Side-chain recognition between a minibinder and a phage virion morphogenesis protein

The starting design was a 66-residue minibinder of two helices joined by a long loop, set against the phage virion morphogenesis protein of Coprobacter fastidiosus. Its first helix lay along the target's helical face from Phe166 to Lys178, its loop ran past the target's strand at Tyr82 to Glu84, and its second helix met the target's Phe7, Ile10 and Leu14. All structures and binding effects described here were computed, not measured.

Target sequence: MDDLKLFDNIGKVLDHLPVKCAAIAVNFTKERFRTQNWLDKTPEPWKPRKRRTGRKSDNRAILTKSGRLRRSIRRTGIGSNYFEIGTDVEYAKIHNDGGNIDNIQNIKSHSRCEHTRKAYARKDGKKIKQQRIKKYTVKAYKRHIRYTMPKRQFIGQSDALNKRMFDFIRQDFISAIKKHIKVK

Starting design: DEEEEELIESIAEVLMPAVRRASGGGKVVRLGDRGWLPPLLRDDEESRRAFEEAYEAIAEKLRAAQ

A model of the two together, with the target as the first chain:
């Protein structure tokens, strides 16, 4: 068997690495959403959702956005000796990295419609009758928006991802070598 | 044939250290960052030497198996 042909076929395995490694990386990244963890050397569970007092439906919106983000992960670049995966979802980075949001929001002048405030009892036992609140105008104001987004990493460098890539490369080499070391 | 499988796997195991030695910057996984992407396999002198040494070892294994 010509050694140069074997080495050419090994070179072909190396030439195809960007496409194959990108696919492994995409699958590894999507897997984080199923397992709800980052995985470097050991699993790093994502912080569970906080229950919001008095806001029962808000939790479902988060799950819906998580599904959109997972589906958006794809190969975004490829070259002869590199690959890139990622997502075009604008909120991906703040979830992956975590962080503090500290913004000034300009709230325009608006009206609150006439409504009815229900009757209730105070802690001291005094009963407050049902009240009809007349329409009123809220003047424009600035609001300081602050909150902390917990880190829920799904993409980045990872020893586990690297191990999967090397394991796959090894299998590709075995297949290429087998094609050129045949006996019957 | 078990002897052929052992030879095939031994050749693969000679190659993997060279791949690991050369790989260090090309497995970039990132979010929209447009900076320089490091190569998947480095093309520096140490990396080239690692592959050359692996290829010489493989050639020797093939001759010894004939």
């Amino acid at each position: 068997m010509d050694d140069l042909k074997l080495f050419d076929n090994i070179g072909k395995v190396l030439d195809h690495l960007p496409v194959k490694c990108a696919a492994i990386a995409v699958n590894f990244t999507k897997e984080r959403f199923r397992t709800q963890n980052w995985l470097d050397k050991t699993p790093e569970p994502w912080k569970p959702r906080k229950r919001r007092t008095g806001r029962k439906s808000d939790n479902r919106a988060i799950l819906t956005k998580s599904g959109r983000l997972r589906r958006s992960i794809r190969r975004t670049g490829i070259g002869s000796n590199y690959f890139e995966i990622g997502t075009d979802v604008e909120y991906a980075k703040i979830h992956n990295d975590g962080g503090n949001i500290d913004n000034i929001q300009n709230i325009k002048s608006h009206s609150r419609c006439e409504h009815t405030r229900k009757a209730y009892a105070r802690k001291d036992g005094k009963k407050i009758k049902q009240q009809r609140i007349k329409k009123y105008t809220v003047k424009a104001y600035k609001r300081h928006i602050r909150y902390t987004m917990p880190k829920r990493q799904f993409i980045g460098q990872s020893d586990a991802l690297n191990k999967r890539m090397f394991d796959f490369i090894r299998q590709d080499f075995i297949s290429a070598i087998k094609k050129h070391i045949k006996v019957k | 044939d078990e002897e052929e499988e052992e030879l095939i796997e031994s050749i693969a195991e000679v190659l993997m250290p060279a791949v690991r030695r050369a790989s260090g910057g090309g497995k970039v996984v990132r979010l929209g960052d447009r900076g320089w992407l490091p190569p998947l396999l480095r093309d520096d002198e140490e990396s080239r030497r690692a592959f050359e040494e692996a290829y010489e070892a493989i050639a020797e294994k093939l001759r010894a198996a004939q």

Each step altered the current lead, initially this design, and was compared with it. Substituted residues always belong to the binder.

Step 1. Methionine went in place of Leu15, which packed against the target's Ile10 and Phe173, and valine in place of Tyr55, which lay on its Phe7 and Ile10. The variant was predicted to bind far more weakly. No reliable pose emerged; either substitution may have loosened the packing around the target's Ile10.

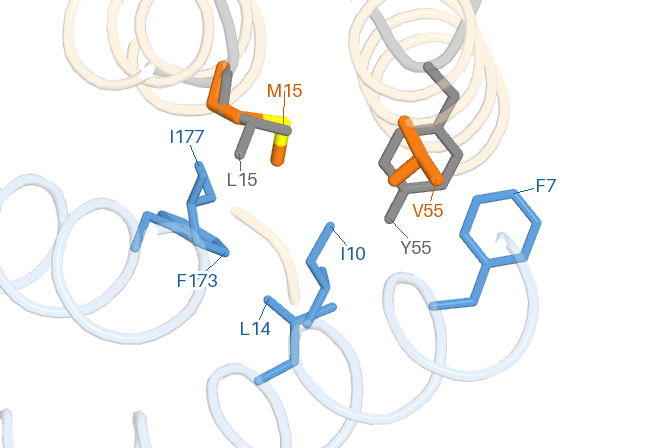
Methionine in place of Leu15 and valine in place of Tyr55 near the target's Phe7, Ile10 and Phe173, with old side chains gray, new ones orange and target residues blue. In every panel, a dashed line is a polar contact in that particular model; the discussion ignores those that don't recur across predictions.

Step 2. Leucine in place of Pro38 was paired with lysine in place of Leu62. The proline had grazed the target's Tyr82, and Leu62 its Asp3, Leu6 and Ile181. Predicted binding fell sharply, and the binder could not be placed with confidence. Such light contacts do not explain the loss; the binder's own fold may have suffered.

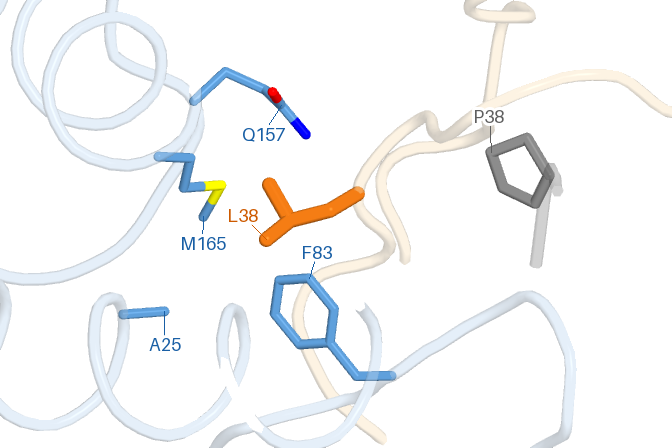
Leucine in place of Pro38, with the target's Phe83, Gln157 and Met165.

Step 3. Threonine was put in place of Arg30, a salt-bridge partner of the target's Glu84, and tryptophan in place of Ile58, which rested on its Phe7. Much weaker binding was predicted, with no dependable pose. The lost charge pair or the bulky indole could have been responsible.

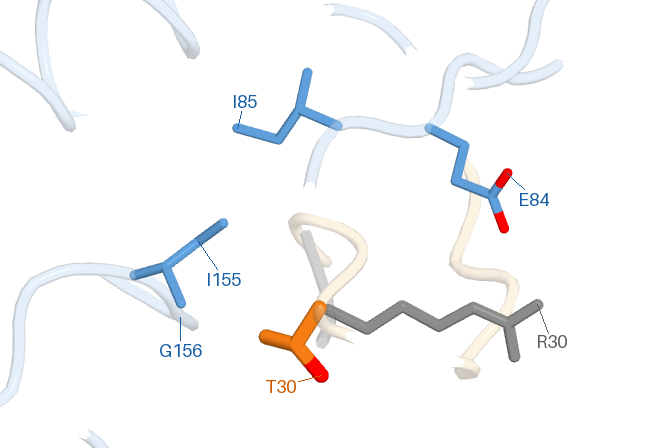
Threonine in place of Arg30, with the target's Glu84 and Ile85.

Step 4. Phenylalanine stood in place of Val29, a loop residue that only brushed the target's Ile85. Predicted binding was about the same. The ring packed against the target's Phe83, Ile85, Gly156 and Leu161, but the added contact brought no evident gain, and the substitution was not kept.

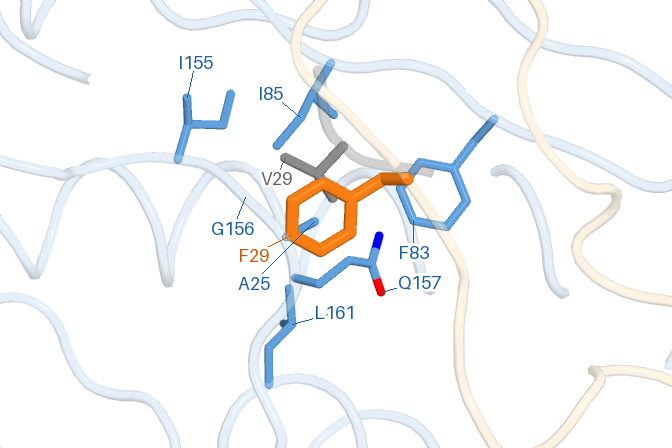
Phenylalanine in place of Val29, with the target's Phe83, Ile85, Gly156 and Leu161.

Step 5. Tyrosine in place of Ile11 came with glutamine in place of Glu13. The isoleucine had packed on the target's Ile177, and the glutamate had formed a salt bridge with its Arg170. This pair was predicted to bind far more weakly, and its placement was uncertain. Crowding by the ring and loss of the negative charge were both plausible causes.

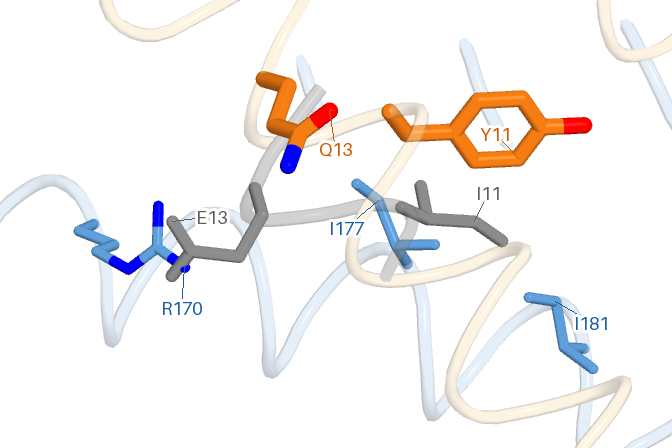
Tyrosine in place of Ile11 and glutamine in place of Glu13, with the target's Arg170, Ile177 and Ile181.

Step 6. Methionine went in place of Glu4, which leaned on the target's Val183, and tyrosine in place of Glu13, the partner of its Arg170. The prediction was for much weaker binding, without a trustworthy pose. As in step 5, the acid facing that arginine was gone, which suggested a role for it, although neither step changed it alone.

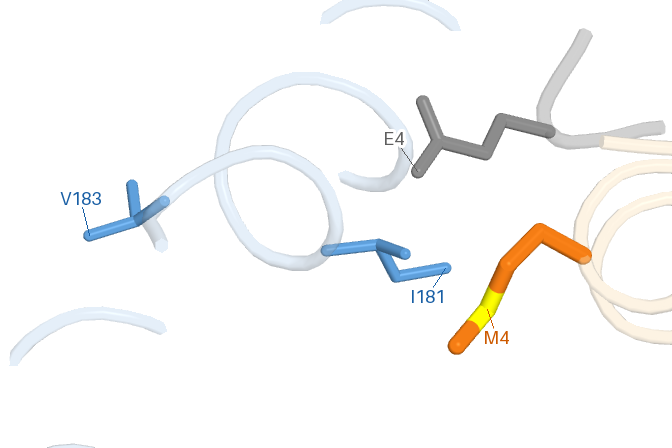
Methionine in place of Glu4, with the target's Ile181 and Val183.

Step 7. Isoleucine was tried in place of Leu37, which lay against the target's Tyr82. The variant was predicted to bind about as tightly as the current lead and was set aside. The pose shifted: Ile37 met the target's Glu84, and the binder's Leu41 packed on Asn81, while its Leu40 lost contact with Pro18 and a backbone hydrogen bond to Asn81, both target residues. Gains and losses apparently cancelled.

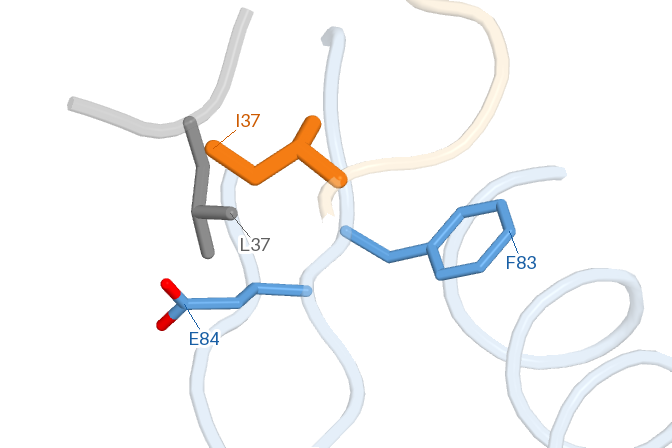
Isoleucine in place of Leu37, with the target's Phe83 and Glu84.

Step 8. Arginine in place of Ser23, which touched the target's Phe166, accompanied serine in place of Gly26, which scarcely reached its Phe83. The design was predicted to bind more weakly. Arg23 still met the target's Phe166, and Ser26 just grazed its Gln157. The pose moved, however, and the binder's Leu40 lost both its packing on the target's Leu17 and Pro18 and its backbone bond to Asn81, which may account for the decline.

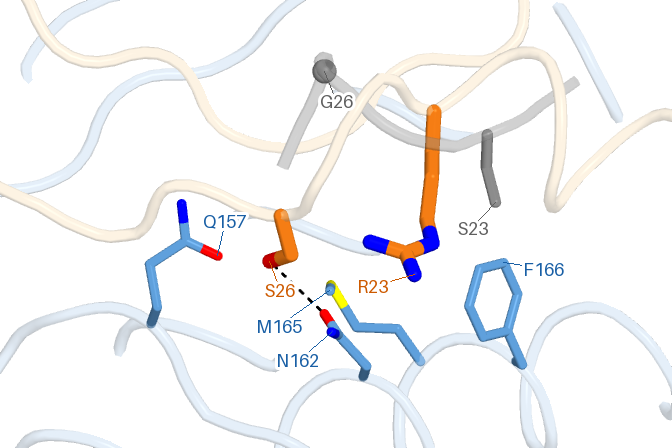
Arginine in place of Ser23 and serine in place of Gly26, with the target's Gln157, Asn162 and Phe166.

Step 9. Lysine was put in place of Met16, which nestled among the target's Phe166, Ile169, Arg170 and Phe173. This single substitution was predicted to weaken binding greatly, and no convincing pose remained. A positive charge was probably ill suited to a largely nonpolar site bordered by an arginine.

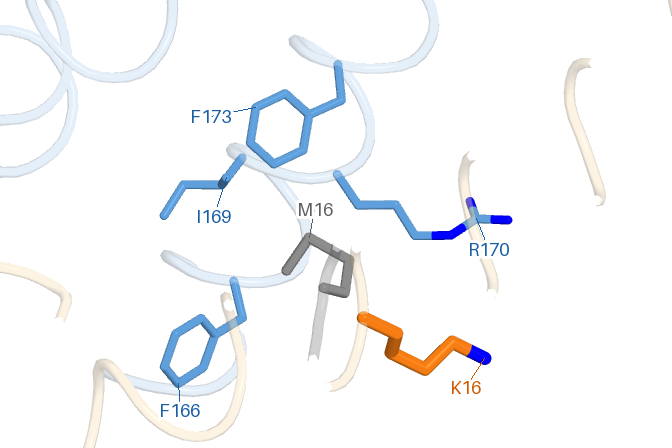
Lysine in place of Met16, with the target's Phe166, Ile169, Arg170 and Phe173.

Step 10. Tyrosine went in place of Ile8, which packed among the target's Ile174, Ile177, Lys178 and Ile181, and glutamate in place of Arg20, which lay over its Phe166. Far weaker binding was predicted, and the pose was unresolved. The tyrosine may have been too large, or the acid a poor neighbor for the aromatic ring.

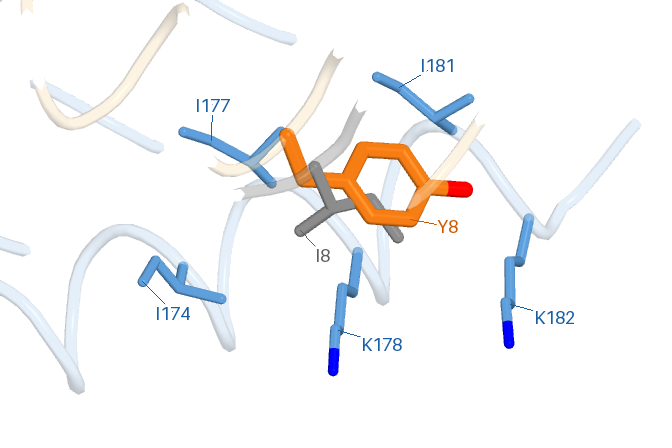
Tyrosine in place of Ile8, with the target's Ile174, Ile177, Lys178 and Ile181.

Step 11. Phenylalanine was introduced in place of Gly26, which had only a glancing contact with the target's Phe83. The variant was predicted to bind more tightly and became the current lead. The new ring packed against the target's Asn162, Met165, Phe166 and Ile169. It probably covered nonpolar surface that neither glycine nor the serine of step 8 could reach.

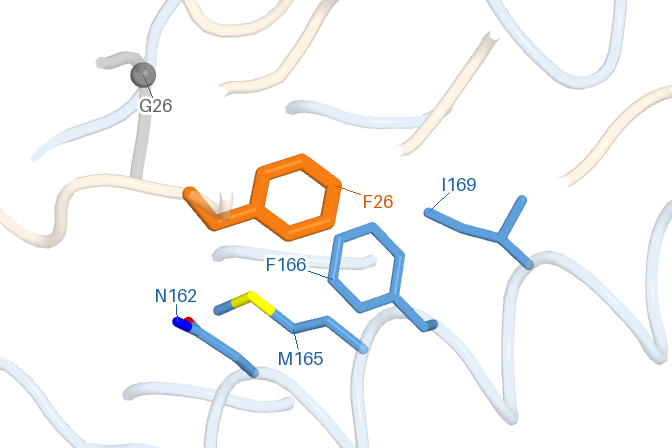
Phenylalanine in place of Gly26, with the target's Asn162, Met165, Phe166 and Ile169.

Step 12. Serine in place of Glu5 altered the residue that formed a salt bridge with the target's Lys178. Predicted binding hardly changed, and the glutamate was retained. The serine made no steady contact, so the bridge seemed to contribute little, as is common for charge pairs exposed to water.

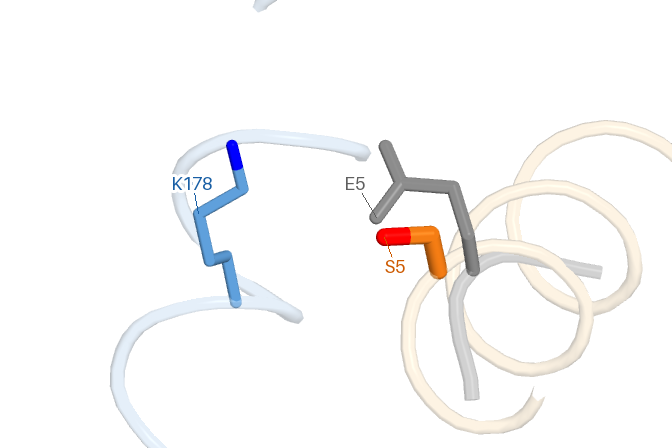
Serine in place of Glu5, with the target's Lys178.

Step 13. Tryptophan in place of Ile8 was combined with serine in place of Val19. The isoleucine had sat beside the target's Ile174 and Ile177, and the valine against its Phe166 and Phe173. The result was predicted to bind much more weakly and had no credible pose. A large ring at position 8 was again suspect, but so was the loss of the valine's nonpolar packing.

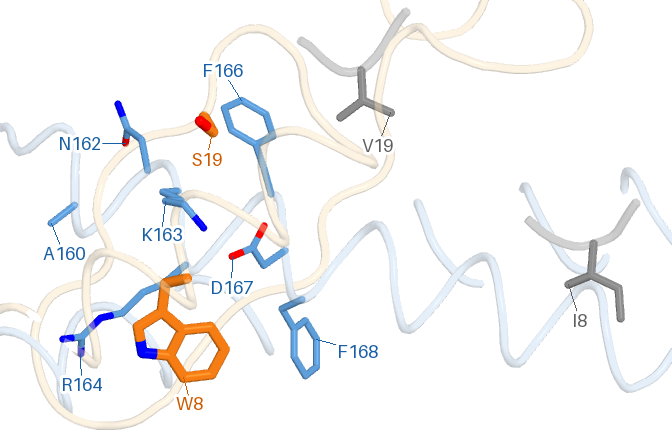
Tryptophan in place of Ile8 and serine in place of Val19, with target residues including Asn162, Phe166 and Phe168.

Step 14. Aspartate went in place of Glu13, which packed on and paired with the target's Arg170, and arginine in place of Leu37, which rested on its Tyr82. Tighter binding was predicted, and both substitutions passed into the current lead. Asp13 preserved the salt bridge, while Arg37 kept the packing on the target's Tyr82 and added a hydrogen bond to it. That bond may have helped, but neither substitution was tested alone.

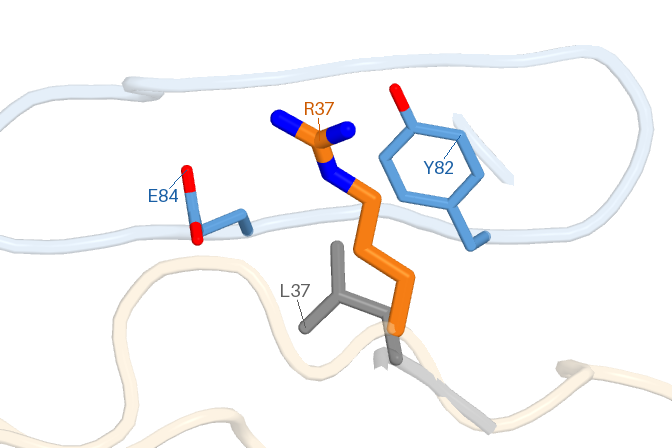
Arginine in place of Leu37, with the target's Tyr82 and Glu84.

Step 15. Glutamate was put in place of Asp33 in the loop, and alanine in place of Glu56 in the second helix; neither original residue touched the target steadily. Binding was predicted to stay much the same, and the pair was dropped. The new residues also made no steady contact, which probably explained the indifference.

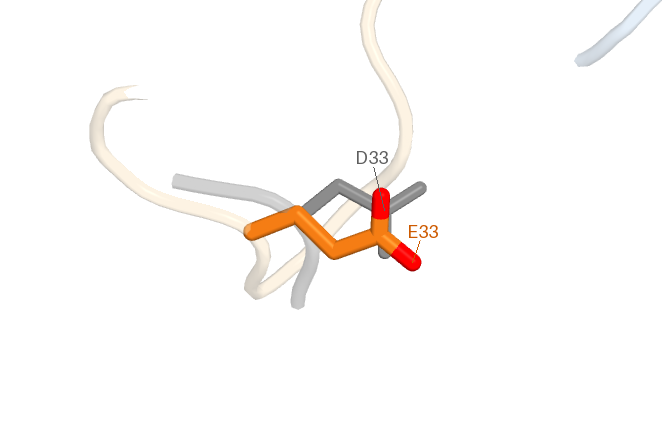
Glutamate in place of Asp33, with no target residue near enough to be drawn.

Step 16. Phenylalanine in place of Leu31 came with threonine in place of Ala59. The leucine had packed on the target's Thr87, Ala92, Lys93, Asn96 and Ile155, and the alanine had skimmed its Phe7. The variant was predicted to bind about equally well and was not adopted. Phe31 kept most of that packing and reached the target's Phe154, while Thr59 remained peripheral. The binder's Val29 and Phe31 gained backbone hydrogen bonds to the target's Ile85, but its Arg37 lost the bond to Tyr82, perhaps an even trade.

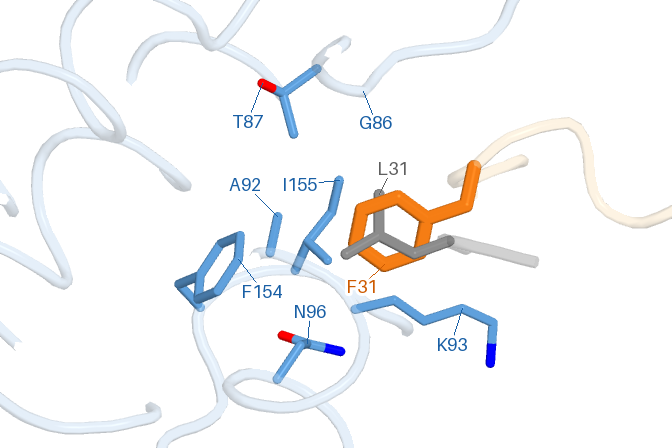
Phenylalanine in place of Leu31, with the target's Ala92, Lys93, Asn96, Phe154 and Ile155.

The best design was that of step 14, carrying Asp13, Phe26 and Arg37. It had a confidently modelled interface and was predicted to bind far more tightly than the starting design.

Final design: DEEEEELIESIADVLMPAVRRASGGFKVVRLGDRGWRPPLLRDDEESRRAFEEAYEAIAEKLRAAQ

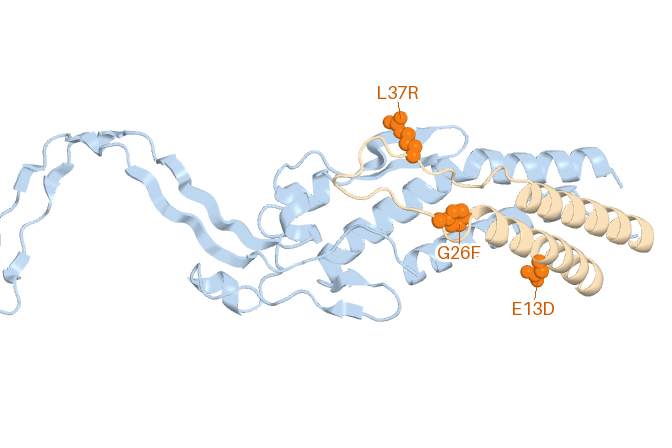
The final complex, with the target pale blue, the binder pale orange and the side chains that differ from the start as orange spheres.

The predictions favored nonpolar side chains along the target's helix from Met165 to Ile177: the binder's Ile8, Ile11, Leu15, Met16 and Val19, extended by an aromatic ring at position 26. They also favored an acid at binder position 13 facing the target's Arg170, and arginine at 37 beside its Tyr82, though the evidence for both came from paired substitutions. The binder's Leu31 and Leu40 held the loop down, the latter with a backbone bond to the target's Asn81, while its Phe51, Tyr55 and Ile58 covered the target's Leu14 and Phe7.

The clearest thing to avoid was a positive charge at binder position 16. Large rings at 8, 11 and 58, smaller residues at 19 and 55, and loss of Arg30 appeared only in pairs predicted to bind far more weakly, and so warrant caution. The substitutions tried at binder positions 5, 29, 33 and 56 made little predicted difference.